Antibody design against a bacterial winged helix-turn-helix domain

A glutamate near the end of a helix was the most distinctive residue of this site, offering a binder both a charged side chain and an accessible backbone. It belonged to a bacterial winged helix-turn-helix domain-containing protein, and the binder was an antibody Fv. All structures and binding effects here were computed, not measured, and may be mistaken.

Target sequence: MINAIGETAGKVWHFLDEAGEANLNQIKKGVEADPNLILQAIGWLAREDKLVIEKKGRFVTYALKK

Starting Fv: VH: EVQLVESGGGLVQPGGSLRLSCAASGFDVRYYSVHWVRQAPGKGLEWVASISRYLTKTYYADSVKGRFTISADTSKNTAYLQMNSLRAEDTAVYYCARIGNWAFAYWGQGTLVTVSS VL: DIQMTQSPSSLSASVGDRVTITCRASQRLDEDSQYAWYQQKPGKAPKLLIYSATSLQSGVPSRFSGSRSGTDFTLTISSLQPEDFATYYCQQLNILLPSTFGQGTKVEIK

In silico complex, binder last:
Amino acid sequence: MINAIGETAGKVWHFLDEAGEANLNQIKKGVEADPNLILQAIGWLAREDKLVIEKKGRFVTYALKK
Amino acid sequence: EVQLVESGGGLVQPGGSLRLSCAASGFDVRYYSVHWVRQAPGKGLEWVASISRYLTKTYYADSVKGRFTISADTSKNTAYLQMNSLRAEDTAVYYCARIGNWAFAYWGQGTLVTVSS
Amino acid sequence: DIQMTQSPSSLSASVGDRVTITCRASQRLDEDSQYAWYQQKPGKAPKLLIYSATSLQSGVPSRFSGSRSGTDFTLTISSLQPEDFATYYCQQLNILLPSTFGQGTKVEIK
């Protein structure tokens, strides 16, 4: 369970490194993992201070912190 | 820094085969998609093939489907394009590319393939 | 498949001119599609100029800009410089699906 969250966090990180920035629906489509694990992985990356999270209109966007 | 270096181009007869290599540095080909784009002399850019992150899926343009195969060897950090049943219209410079900012931000220098009798 | 139709196919311009190149997508695209502009000089690989329709790639001069109106995408060079004589390509990219390039616009010295 915890190892799966860490592995999914890696997949989200690499997806964002390709995409530049993405909303949650784009992350769910671009990362091959269970949607609940993707949300947990985003939380993991956010807690490690690896994300910039911004509201852009009605969407929340995620990017890697540089 | 991200770099891509193509090799393996040359002169080949119609019906022949050739394998192109795309040697990557500055990133691991397991974790990033790799793409082939070609350009016939005096013509525009044409996407040819892609291999997904984690090597789980491959995609081909209709013009090459069934004849070309994209692959990668993670131990050599290299992607390949195996080209079989080559035709004169496959004559082009072949580039490999990687995505950044949801666009082809990184390109190799290209390798020329000439298919001629 | 999505087709990207560029216009004009070529244009002649002088240093200092404002140049506009248009690209039209054949159908409305979903949120998973992104749009880019590339510059290519003879014998060189393409160079990314604009990503996400309007965002300037790092290291690209600010005279380049991109805009979008529905399915129409525009690349503008506000004051053409000698190094800007090149061929320009638009592209639709979807991370989940194959990408499509426009046919190119050659910008020549008048």

Binder residues are marked HC (heavy chain) or LC (light chain) and numbered sequentially along each chain; unmarked residues belong to the target. In the starting model, that glutamate, E18, was surrounded by HC S33, HC R53, HC I99 and the backbone of HC N101 and HC W102. Heavy-chain tyrosines lay against K11, H14 and D17, while the light chain reached F15, N23, Q26 and K29. Each variant was made from, and compared with, the best design so far, called the parent.

1. The combination of HC R53M, HC I99Q, LC I95L and LC L96Q was, as modelled, a large loss for binding. In the parent, HC R53 formed a salt bridge with E18, HC I99 rested against it, and LC I95 and LC L96 covered F15 and K29. The variant could not be placed reliably on the target, so its contacts were unknown and no single substitution could be blamed.

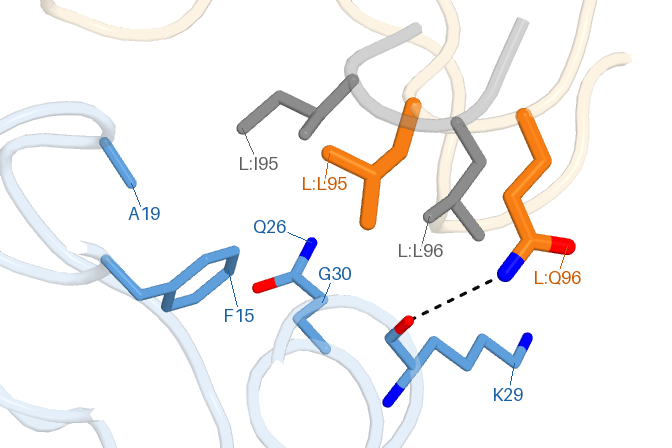
LC I95L and LC L96Q near F15, Q26 and K29, with old side chains in gray, new ones in orange and target residues in blue. Only one of the repeated predictions is pictured each time, with dashes for its possible hydrogen bonds; the text follows the consensus of the predictions, so the two can differ.

2. With LC Q34S swapped in, the Fv was predicted to bind much like the parent. This CDR-L1 glutamine had only grazed Q26, and the shorter serine made no lasting contact, so there was apparently little to lose.

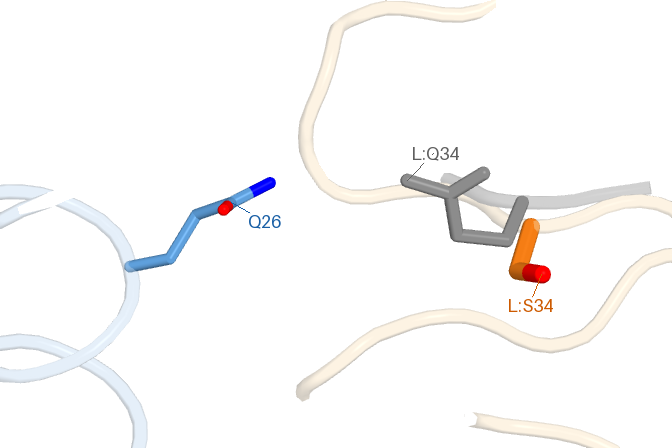
LC Q34S beside Q26.

3. For HC G100K, predicted binding improved. The CDR-H3 glycine had hardly reached E18, whereas lysine formed a salt bridge with D17 and a hydrogen bond to its backbone. A positive charge plausibly suited this acidic stretch of helix. The substitution was carried forward in a new parent.

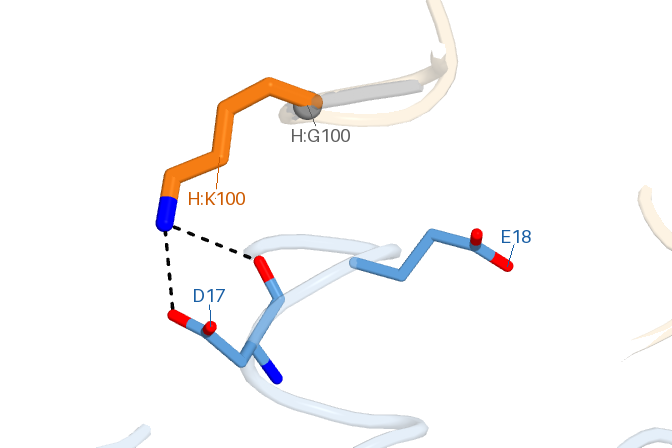
HC G100K beside D17 and E18.

4. With HC N101D included, the Fv was expected to track the parent closely. Both residues hydrogen-bonded to E18 backbone to backbone, and neighbouring HC W102 regained a similar bond present in the starting design. A main-chain contact can survive a change of side chain, which probably explained the tolerance.

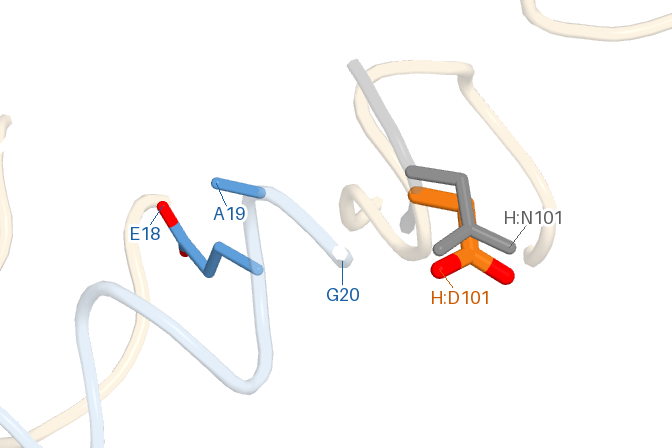
HC N101D near E18, A19 and G20.

5. According to the model, HC R53G likely had little effect on binding. The CDR-H2 arginine had lain against F15 and E18, paired with the charge of E18 and hydrogen-bonded to the G30 backbone. Glycine did none of this, and hydrogen bonds from HC T56 to E32 and LC E31 to Q26 also disappeared. However, HC Y54 gained contact with H14 and a hydrogen bond to the G10 backbone, and HC Y32 met E18, perhaps compensating.

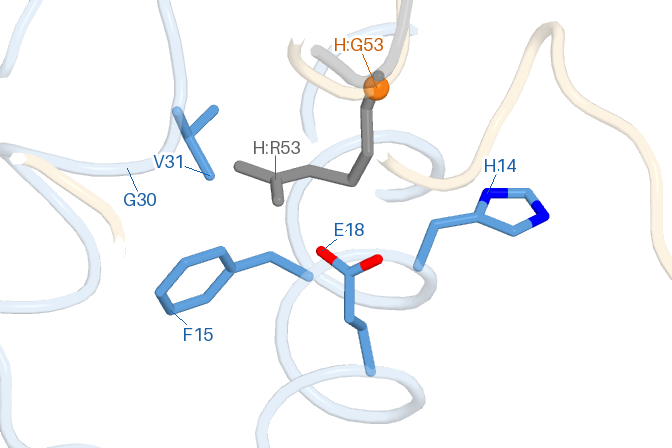
HC R53G near F15, E18 and G30.

6. HC S33N was, by prediction, a non-event for binding. Like serine, asparagine in this CDR-H1 position hydrogen-bonded to E18 through both backbone and side chain. It also pressed against E18, while HC R53 ceased to. Either small polar residue seemed able to serve the glutamate.

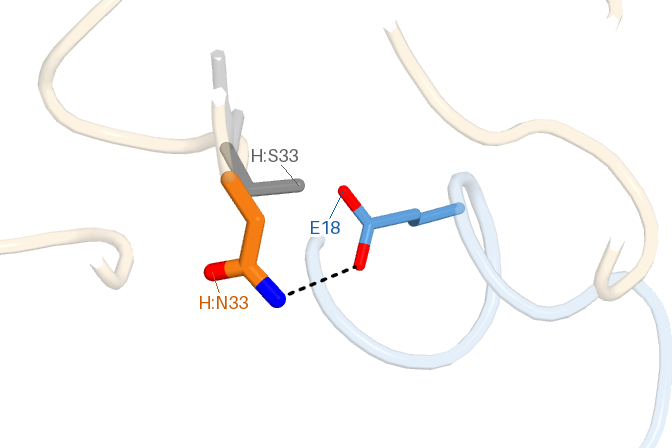
HC S33N beside E18.

7. Swapping in HC R53H gave a weaker predicted binder. Histidine kept the contacts with F15 and the G30 backbone but lost those with E18. The hydrogen bonds from HC T56 and LC E31 vanished too. Since glycine had been tolerated with the same losses, the missing salt bridge could not be the whole explanation. Possibly the ring occupied space without pairing with E18, whereas glycine let HC Y54 settle closer.

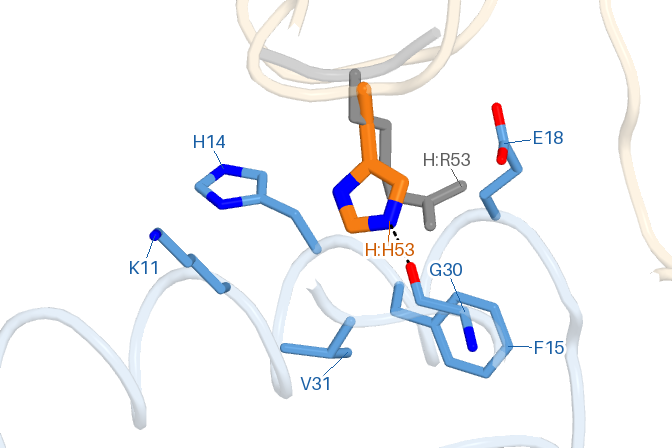
HC R53H near F15, E18 and G30.

8. In the case of LC L96I, computed binding was essentially unaffected. Leucine and isoleucine in this CDR-L3 position both lay along K29. A lysine offers a long hydrocarbon stem, and either isomer evidently covered it adequately.

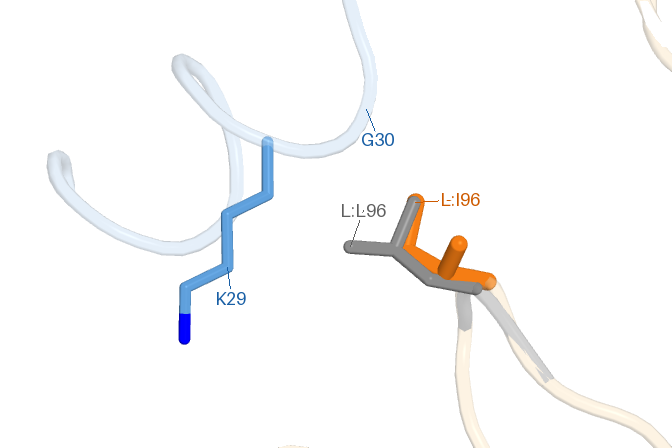
LC L96I near K29 and G30.

9. Carrying HC K100R, the Fv was expected to stay level with the parent. Arginine only brushed D17 and E18, giving up the salt bridge and backbone hydrogen bond of lysine, while HC Y32 gained contact with E18. This suggested that positive charge near the acidic pair mattered more than a particular bond.

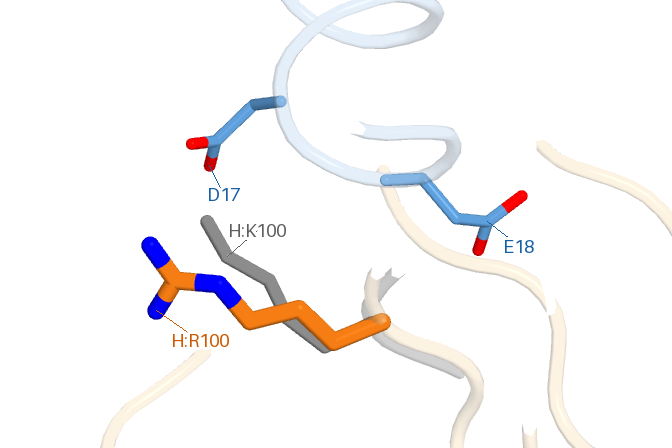
HC K100R beside D17 and E18.

10. Together, HC Y31L, HC R53K, HC Y54F and HC W102H were predicted to diminish binding greatly. HC L31 still touched H14, and HC F54 still touched K11. HC K53 retained F15 and the E18 salt bridge but lost the G30 hydrogen bond. HC H102 kept A19, left Q26 and bonded to the E18 backbone, while HC K100 lost its bond to the D17 backbone. With so much preserved, the contacts did not explain the size of the drop.

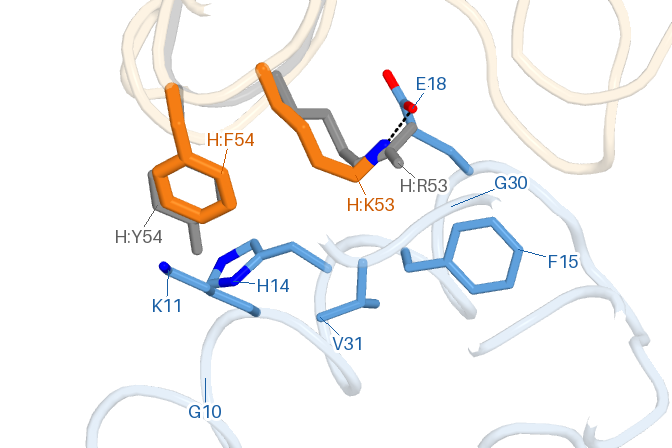
HC R53K and HC Y54F near K11, F15, E18 and G30.

11. The set of HC Y32R, HC Y54F, HC T56S and LC E31D amounted to a predicted loss for binding. Tyrosine at HC position 32 had rested on H14 and D17 and hydrogen-bonded to D17; arginine instead hydrogen-bonded to H14, formed a salt bridge with D17 and touched E18. HC F54 added H14 to its K11 contact, and HC S56 and LC D31 kept the bonds to E32 and Q26. The contacts gave no clear cause, and an added salt bridge had not guaranteed a gain.

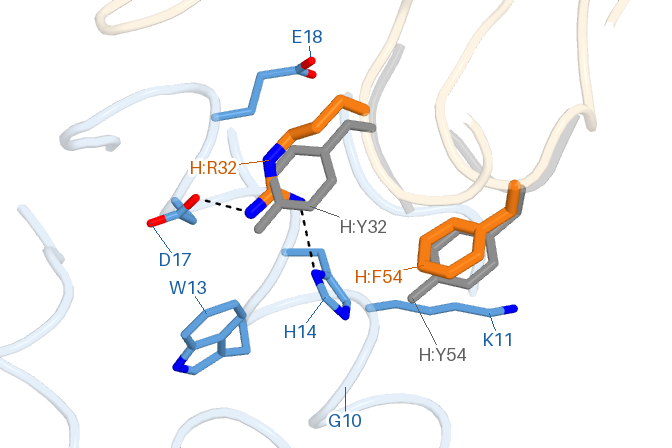
HC Y32R and HC Y54F near K11, H14, D17 and E18.

12. With HC Y31L, HC I99M, HC N101S and LC L96F swapped in, the Fv ended up a weaker binder in the model. The heavy-chain replacements preserved their contacts with H14 or E18, and LC F96 spread beyond K29 to F15, Q26 and G30. HC K100 lost its bond to the D17 backbone. The larger ring may have crowded the interface, but its effect was not isolated.

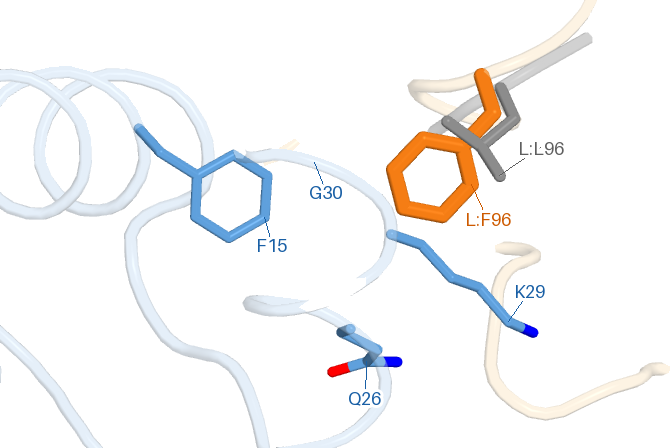
LC L96F among F15, Q26, K29 and G30.

13. For LC I95N, predicted binding suffered. In this parent the CDR-L3 isoleucine lay against Q26. Asparagine touched K29 instead, and LC E31 lost its backbone hydrogen bond to Q26. New contacts from HC W102 to F15 and E21 apparently did not make up for the weakened hold on Q26.

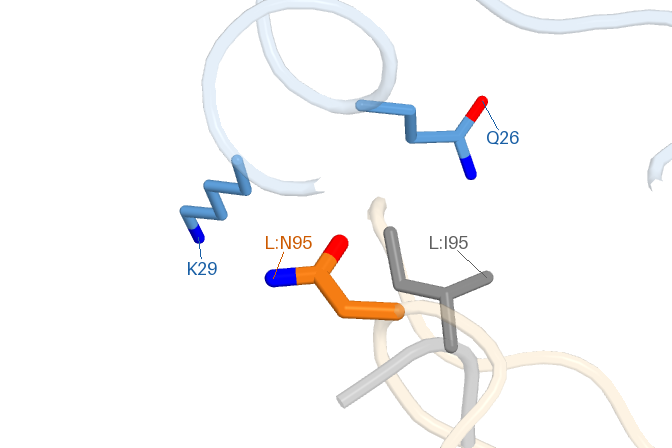
LC I95N near Q26 and K29.

14. With LC I95V included, the Fv was expected to underperform the parent. Valine touched F15 and K29 but no longer Q26, and HC Y32 slipped off H14. Because valine is nonpolar, polarity alone could not account for both results at this position. Both replacements lost Q26, suggesting that the reach and shape of isoleucine mattered.

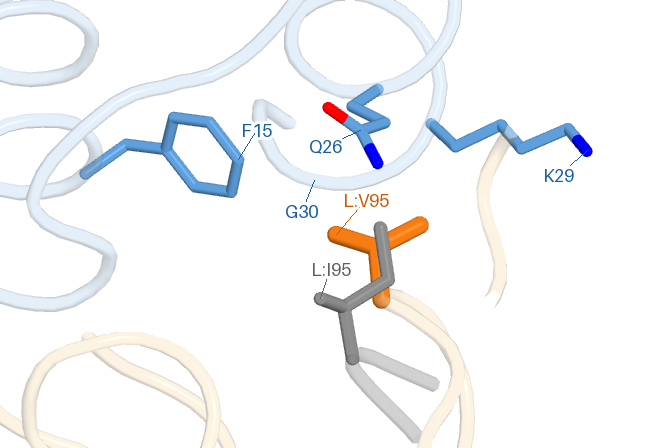
LC I95V near F15, Q26 and K29.

15. From what the model showed, HC Y31N, HC Y32K, HC I99Y and HC K100Y together likely weakened binding severely. HC N31 and HC Y99 kept their contacts with H14 and E18. HC K32 hydrogen-bonded to H14 and formed a salt bridge with D17, while HC Y100 merely leaned on D17 and E18 without the bonds of lysine. HC W102 also left A19. Removing the charge at HC position 100 may have contributed, though the other substitutions could not be excluded.

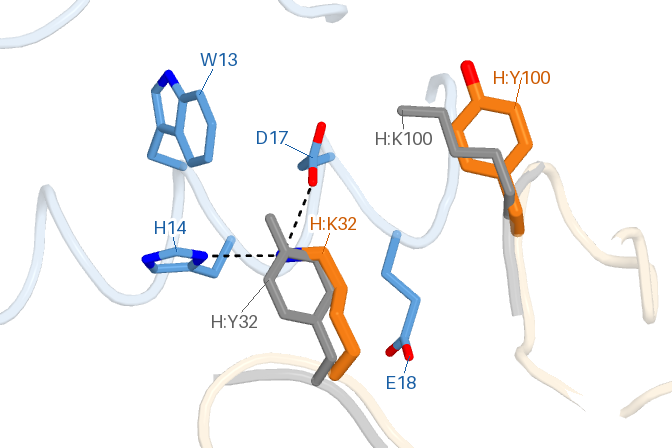
HC Y32K and HC K100Y near H14, D17 and E18.

16. Combining HC S33T, HC R53S, LC I95R and LC L96V was a large loss for computed binding. HC T33 kept its hydrogen bonds to E18 and LC V96 stayed on K29, but HC S53 lost steady contact with the target. LC R95 left Q26 for F15 and G30 and took over the E18 salt bridge. The Fv shifted on the target, and HC Y32 no longer rested on H14 and D17. Supplying the charge from the other chain may have disturbed the overall fit.

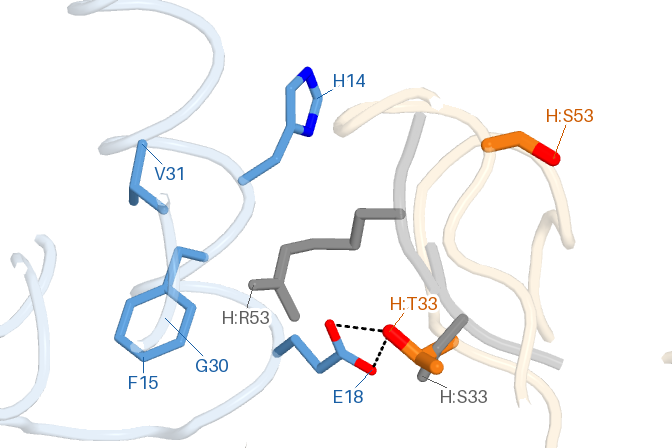
HC R53S and HC S33T near H14, F15, E18 and G30.

17. Swapping in HC R30G, HC W102N, LC Q34S and LC Y35V gave a stronger predicted binder. Of these positions, only HC 102 contacted the target steadily: tryptophan had covered A19 and Q26, whereas asparagine bonded backbone to backbone with E18. Elsewhere, HC Y32 gained E18, HC R53 gained H14 and LC E31 hydrogen-bonded to N23, although HC K100 lost its bond to the D17 backbone. Smaller side chains perhaps let the loops seat better, but none could be credited individually, and LC Q34S alone had been neutral earlier. All four were carried forward.

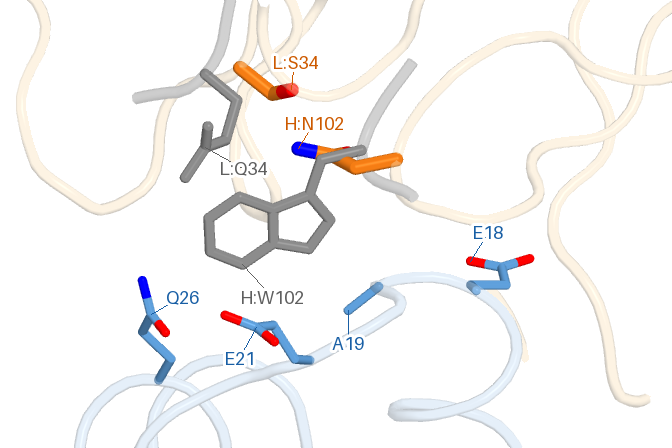
HC W102N and LC Q34S near E18, A19 and Q26.

18. On the matter of LC P98R, predicted binding was about unchanged. Neither proline nor arginine at this CDR-L3 position held the target. Nearby, LC D32 lost a hydrogen bond to Q26 and LC L96 left K29, while LC E31 and LC D32 settled against Q26 and K29, respectively. These exchanges seemed to cancel, and the parent was retained.

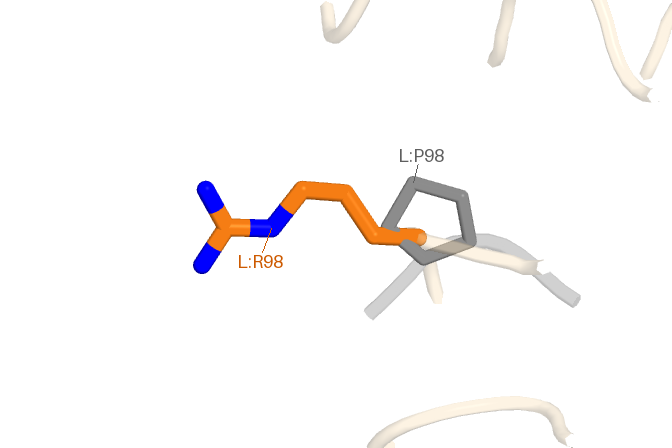
LC P98R, with no target residue close enough to be drawn.

The best design overall was variant 17, which carried HC R30G, HC G100K, HC W102N, LC Q34S and LC Y35V. It was predicted to bind better than the starting Fv, and its interface was modelled with confidence.

Final Fv: VH: EVQLVESGGGLVQPGGSLRLSCAASGFDVGYYSVHWVRQAPGKGLEWVASISRYLTKTYYADSVKGRFTISADTSKNTAYLQMNSLRAEDTAVYYCARIKNNAFAYWGQGTLVTVSS VL: DIQMTQSPSSLSASVGDRVTITCRASQRLDEDSSVAWYQQKPGKAPKLLIYSATSLQSGVPSRFSGSRSGTDFTLTISSLQPEDFATYYCQQLNILLPSTFGQGTKVEIK

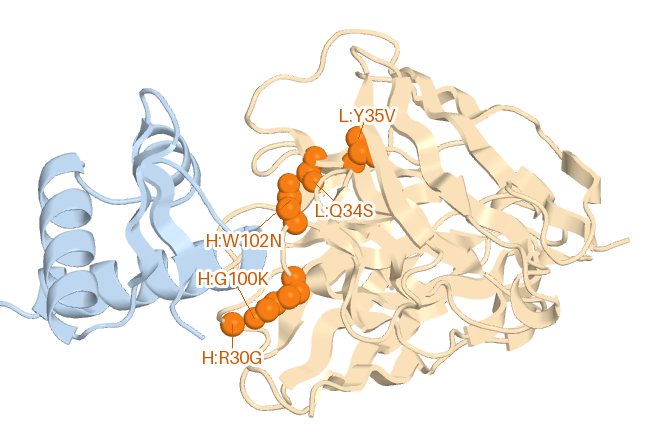
The final complex, with the target in pale blue, the binder in pale orange and side chains that differ from the start as orange spheres.

The predictions favored a binder built around E18 and D17. E18 was held by a small polar residue at HC 33, by HC R53 and HC I99, and by the backbone of HC 101 and HC 102. D17 suited a nearby positive charge at HC 100, lysine or arginine, and also paired with HC R98 in the final model. Tyrosines at HC 31, 32 and 54 covered the helix from K11 to E18; every variant that replaced one fared worse, though always with other substitutions present. On the light chain, the predictions favored isoleucine at LC 95 against F15 and Q26, leucine or isoleucine at LC 96 along K29, and retained the acidic LC E31 and LC D32 facing N23, Q26 and K29.

The predictions disfavored asparagine or valine at LC 95 and histidine at HC 53, even though glycine was tolerated there. They also argued against replacing several established contact residues at once. The only combination that improved predicted binding left most of them alone and introduced smaller side chains, mainly at positions outside direct contact.